Researcher: The target is Roadblock/LAMTOR2 domain-containing protein, with this sequence: MSQTTIDQLNTILADISTRVECIRGIVVSSADGLKIADRFRDHSYDTQVVHAISASIVGLANKSVHNLGLPPFDRVAIYTNDGIVTVFNLDHASLLALLDPDANVGLVMIELQRTAEQIKRVMRL

The starting minibinder is: SEVVIVIIIFTSDGKYIVLIIIFEDGKKVVKVIDANEEKIPDADVKFDEENNEIKILLKVEDKTYLAIFDIDTEKLKIKELESN

Modeller: All structures and effects here come from a prediction model rather than measurement, and real binding may differ.

Researcher: Does swapping F23Y in the binder weaken binding?

Modeller: No, predicted binding looks unaffected. Position 23, on the binder's second strand, has no lasting contact with the target as either residue, so the added hydroxyl has no partner there. The starting sequence remains the working design.

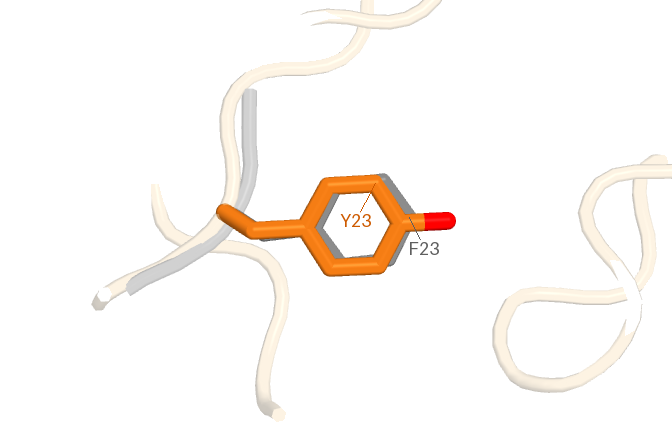
F23Y, with no target residue near enough to draw; close-ups show old side chains in gray, new ones in orange and target residues in blue. Throughout, dashed lines are the polar contacts of just the one model drawn; a bond that most other predictions lack is treated as absent in the text.

Researcher: Would D44I+V45A bind any differently from the working design?

Modeller: Yes, it is predicted to bind far more weakly, and the model cannot place it reliably. On the binder's fourth strand, V45 originally rests against target Y79, while D44 has no stable contact. This round cannot separate the two swaps.

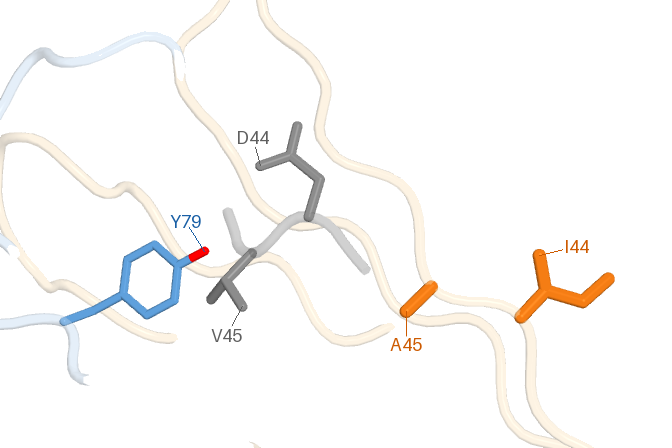
D44I+V45A laid onto the earlier design's pose, with target Y79.

Researcher: Which way does binding move with F10A?

Modeller: Downward, in the prediction. Position 10, on the binder's first strand, keeps its backbone hydrogen bonds to target D74 and R75, but alanine loses the ring's contact with R75. An aromatic face lying against arginine probably adds something that strand pairing alone cannot.

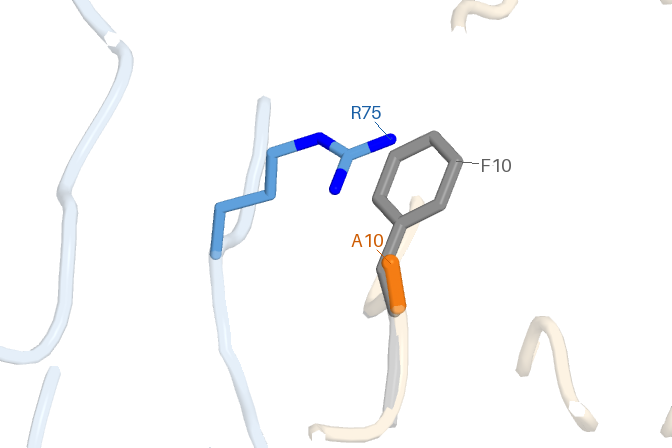
F10A with target R75.

Researcher: Does D13E weaken binding?

Modeller: Yes, the predicted loss is large, with no dependable placement. Binder D13 sits in a loop against target P71. Glutamate keeps the charge but is longer, so this turn may need the shorter side chain.

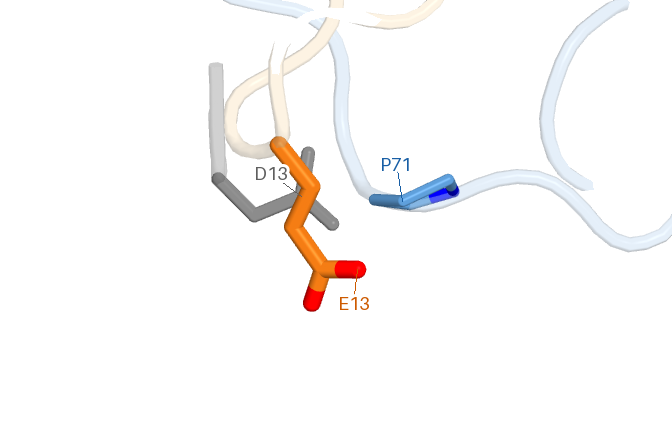
D13E with target P71.

Researcher: Would I5P+F10N bind any differently?

Modeller: Yes, much more weakly by prediction, and its position is uncertain. Binder I5 originally just grazes target I78, Y79 and T80. Proline could disrupt the first strand, and asparagine removes the ring that meets target R75. Either could be responsible.

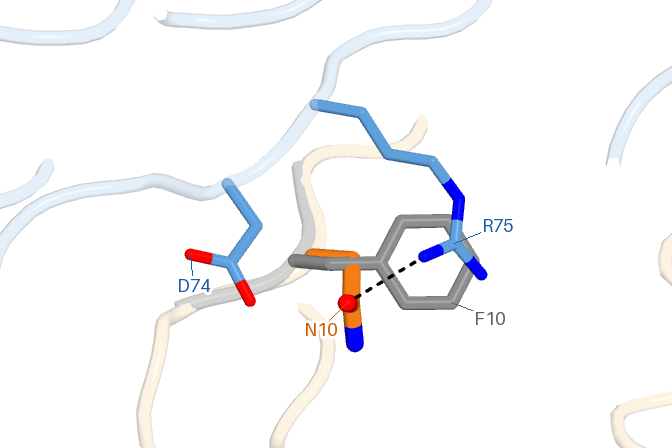
F10N with target D74 and R75.

Researcher: What is the direction for I8W?

Modeller: Computed binding declines. Tryptophan keeps this first-strand position's backbone pairing with target A77 and its contact with Y79, but binder P41 loses its backbone hydrogen bond to target R75. The bulky ring may nudge the fourth strand aside.

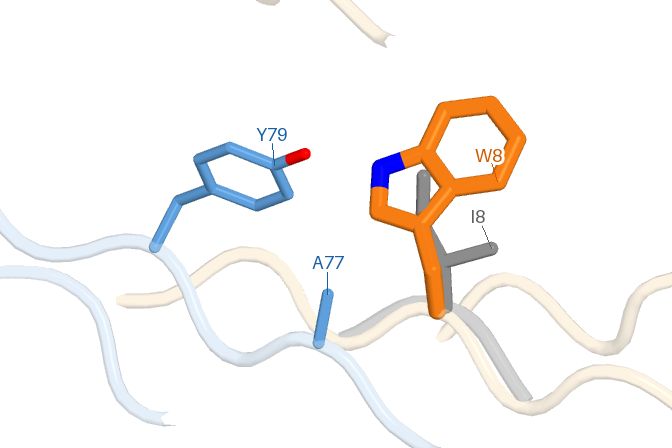
I8W with target A77 and Y79.

Researcher: Does F10N alone weaken binding?

Modeller: Yes, it is expected to weaken it greatly, and no reliable arrangement emerges. The swap therefore does this even without I5P. Asparagine fares worse than alanine, perhaps because, besides losing the ring against target R75, it is polar and poorly suited to a strand.

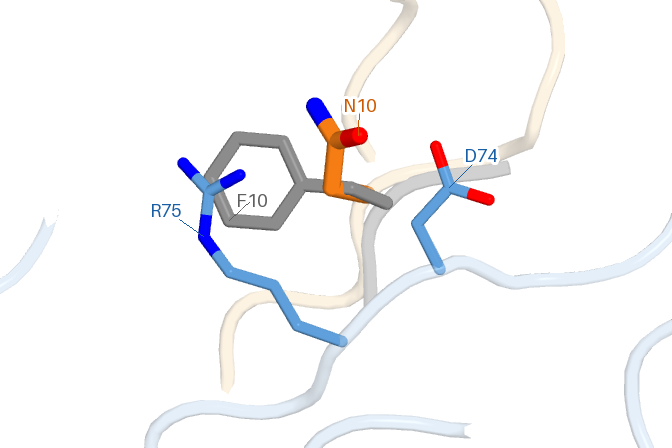
F10N with target D74 and R75.

Researcher: Would F10Y+V30A differ from the working design?

Modeller: Yes, modelled binding is far weaker. Tyrosine keeps phenylalanine's contacts, while position 30, on the third strand, loses its faint touch on target L68. Binder T11 and Y16 leave target P71, and Y16 also leaves L70, which binder I17 now meets. That suggests a shifted fit at this target loop, attributable to neither swap alone.

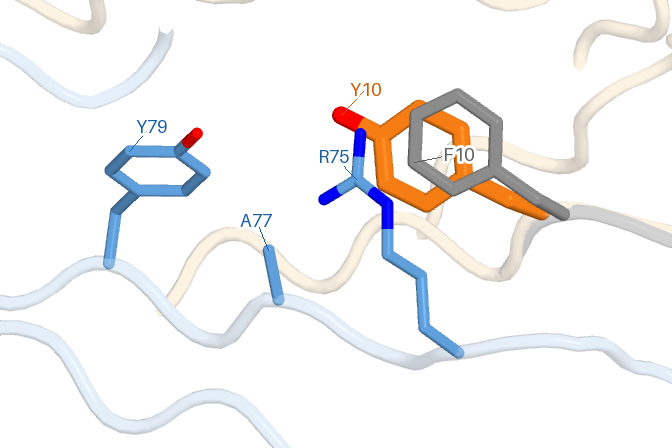
F10Y with target R75, A77 and Y79.

Researcher: Which way does I20F take binding?

Modeller: Sharply down, the model predicts. On the second strand, I20 brushes target S64, whereas phenylalanine holds no contact. The same T11 and Y16 contacts vanish, and binder I5, I17 and T73 meet target T80, L70 and V105, respectively. The larger ring seems to reposition the binder.

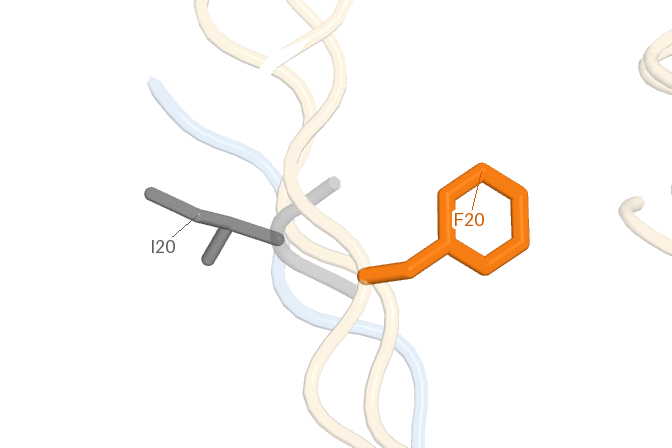
I20F, with the old binder laid onto the new pose and no target residue near enough to draw.

Researcher: Does F10W+T64K weaken binding?

Modeller: Yes, severely in the prediction. Tryptophan keeps target R75 and also reaches V76, A77 and M109. Binder position 64, on the sixth strand, stays off the interface. However, T11 and Y16 again release the target's L70–P71 loop, which may outweigh the added contacts.

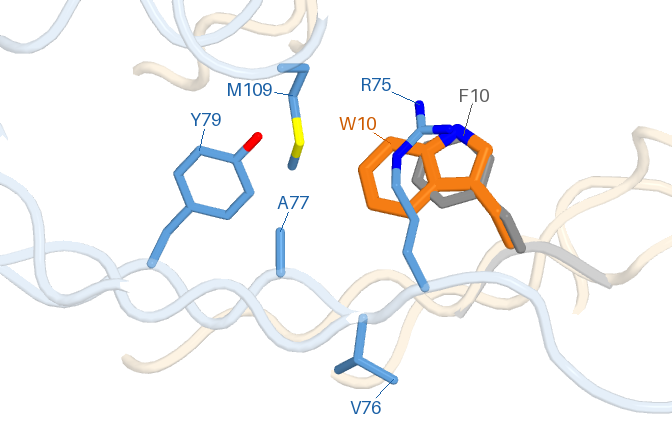
F10W with target R75, V76, A77, Y79 and M109.

Researcher: Would I9W bind any differently?

Modeller: Yes, it is expected to bind far more weakly. Binder I9 fits among target A61, F73 and V76, between helix and strand. Tryptophan loses F73 and reaches S64 and V65 on the helix, suggesting it is too large to settle into that hydrophobic pocket.

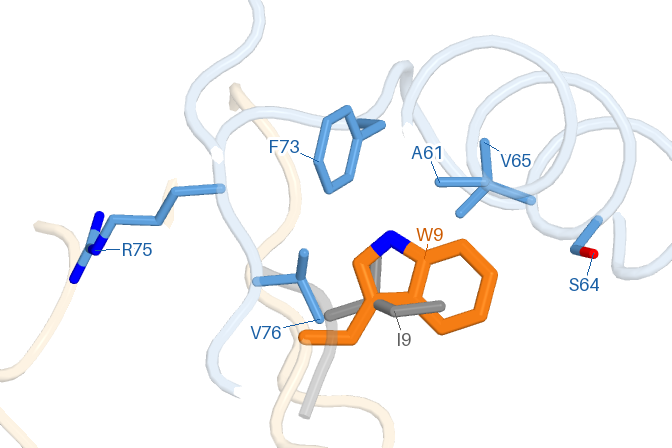
I9W with target A61, S64, V65, F73 and V76.

Researcher: And the direction for T11R?

Modeller: Predicted binding falls steeply, with no trustworthy placement. Binder T11 ends the first strand against target P71. A long, charged arginine probably fits badly beside that largely nonpolar loop.

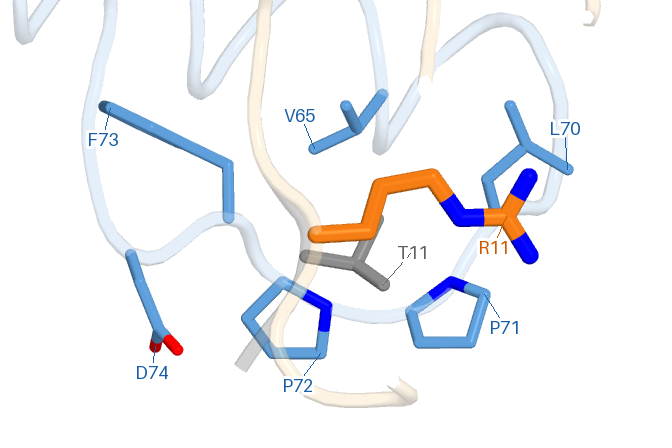
T11R with target V65 and L70 through D74.

Researcher: Does V18L+P41L weaken binding?

Modeller: No, it is predicted to strengthen it. On the second strand, L18 keeps valine's contact with target L68 and adds S64, so its longer reach may fill space along the helix. On the fourth, L41 keeps proline's backbone hydrogen bond to target R75. Either swap could contribute, and both enter the working design.

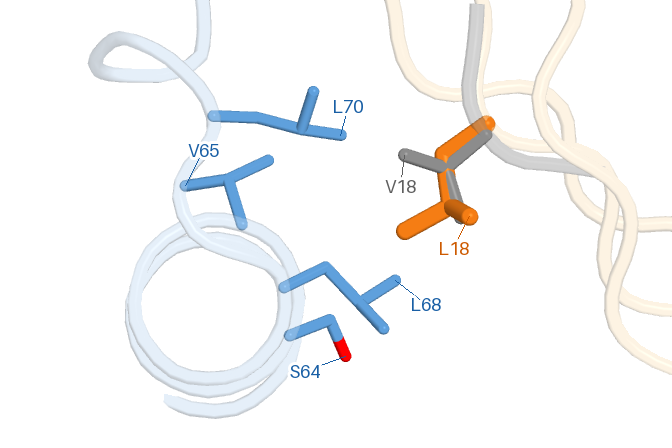
V18L with target S64, V65, L68 and L70.

Researcher: Would V30A+D44E bind differently from that design?

Modeller: Yes, far more weakly in the model. Binder positions 30 and 44 lose their marginal contacts with target L68 and V105, respectively. T11 and Y16 also come off the target's L70–P71 loop, as in the earlier pair containing V30A, though neither round isolates that swap.

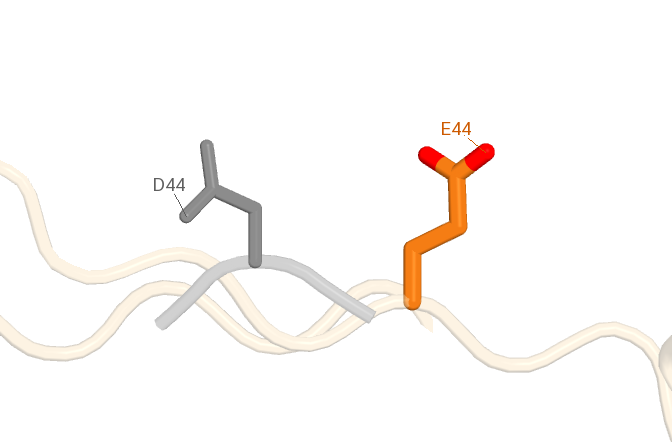
D44E, with the old binder laid onto the new pose and no target residue near enough to draw.

Researcher: Which way does V45A alone move binding?

Modeller: Upward, by prediction. Alanine still touches target Y79 and gains a backbone hydrogen bond to it, and binder D44 now hydrogen-bonds to Y79 too. The smaller side chain may let the strand come closer. Its earlier pairing with D44I lacked that aspartate, as well as both leucines. V45A joins the working design.

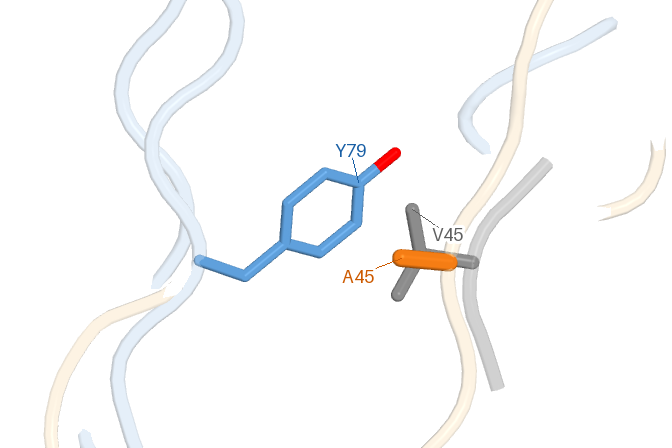
V45A with target Y79.

Researcher: Does I8V+I9F weaken binding?

Modeller: Yes, the computed drop is large. V8 keeps isoleucine's contacts, but F9 loses target F73, and binder L18 loses target S64. The parallel with I9W suggests that the pocket disfavors aromatic rings, although I8V may contribute.

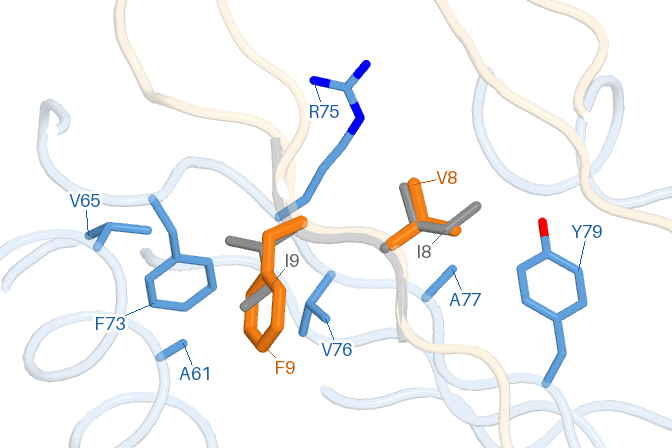
I8V+I9F with target A61, F73, V76, A77 and Y79.

Researcher: Would F10W+T64K change binding on the current working design?

Modeller: Yes, it is again predicted to be far weaker. Tryptophan makes the same extra contacts and K64 makes none, while binder I9, T11 and Y16 lose target A61, P71 and L70, respectively. The intervening swaps do not rescue this pair.

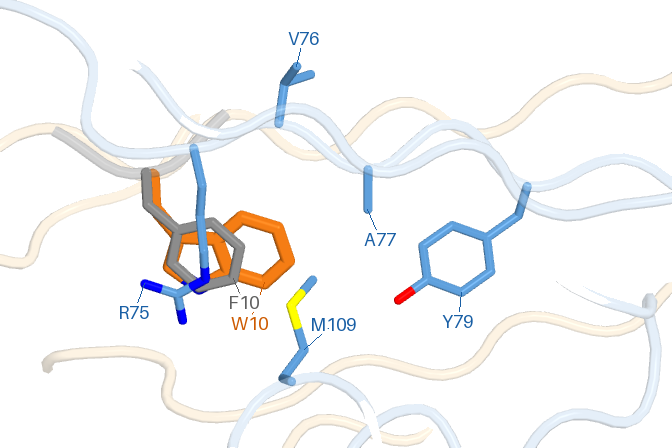
F10W with target R75, V76, A77, Y79 and M109.

Researcher: What is the direction for F10W+G14L?

Modeller: There is essentially no predicted change. W10 adds target A77 and M109, and loop residue L14 meets target D74, which glycine did not. Binder T11 gains target L70, while L41 loses its hydrogen bond to target R75. Gains and losses may cancel, so tryptophan can be tolerated in this company. The working design stays as it is.

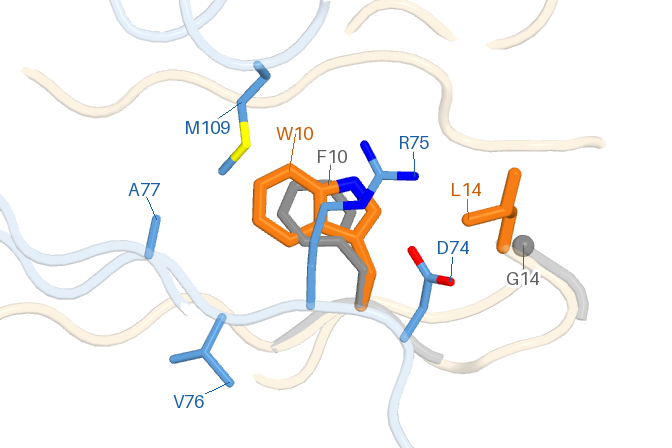
F10W+G14L with target D74, R75, V76, A77 and M109.

Researcher: Does F10W+D44I weaken binding?

Modeller: Yes, according to the prediction. W10 again reaches target V76, A77 and M109, while I44 trades aspartate's hydrogen bond to target Y79 for contact with G106. Losing that bond is a plausible cost, but the swaps are not separated.

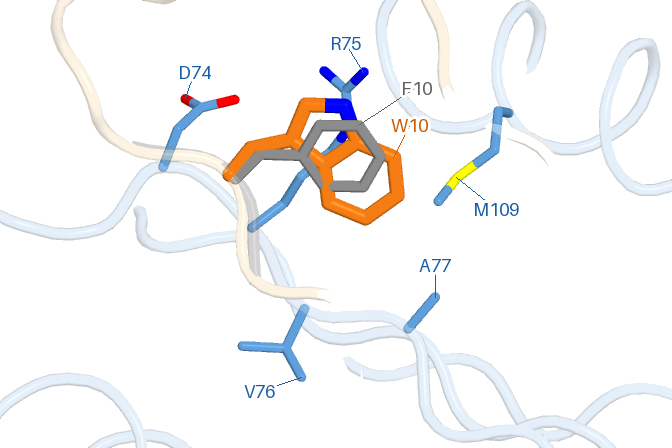
F10W with target D74, R75, V76, A77 and M109.

Researcher: Which design comes out best overall?

Modeller: The one carrying V18L+P41L+V45A, with a confidently modelled interface and far better predicted binding than the start. Its sequence is: SEVVIVIIIFTSDGKYILLIIIFEDGKKVVKVIDANEEKILDADAKFDEENNEIKILLKVEDKTYLAIFDIDTEKLKIKELESN

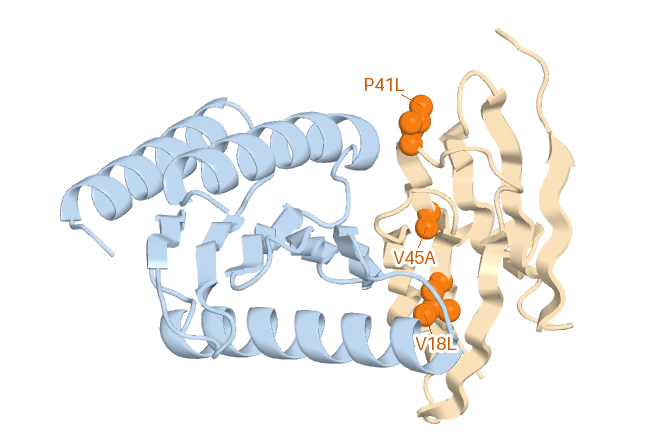
The final complex, with the target pale blue, the binder pale orange and side chains that differ from the start as orange spheres.

Researcher: What does this target want from a binder?

Modeller: The predictions favor a strand paired along target D74 to Y79 through the backbones of binder V6, I8 and F10. They favor isoleucine over bulky rings at 8 and 9, with I9 in the target's hydrophobic pocket, and phenylalanine at 10 against target R75. Tryptophan there adds contacts, but no variant carrying it comes out ahead.

At the target's L70–P72 loop, they favor keeping binder T11, S12, D13 and Y16, since many of the large predicted losses involve slipping off this loop. Binder L18 against the target helix, introduced with L41, is also favored, as is a small A45 beside D44, both hydrogen-bonding to target Y79. The changes to avoid are longer charged side chains at 11 and 13, alanine or asparagine at 10, and aromatic bulk at 8, 9 or 20.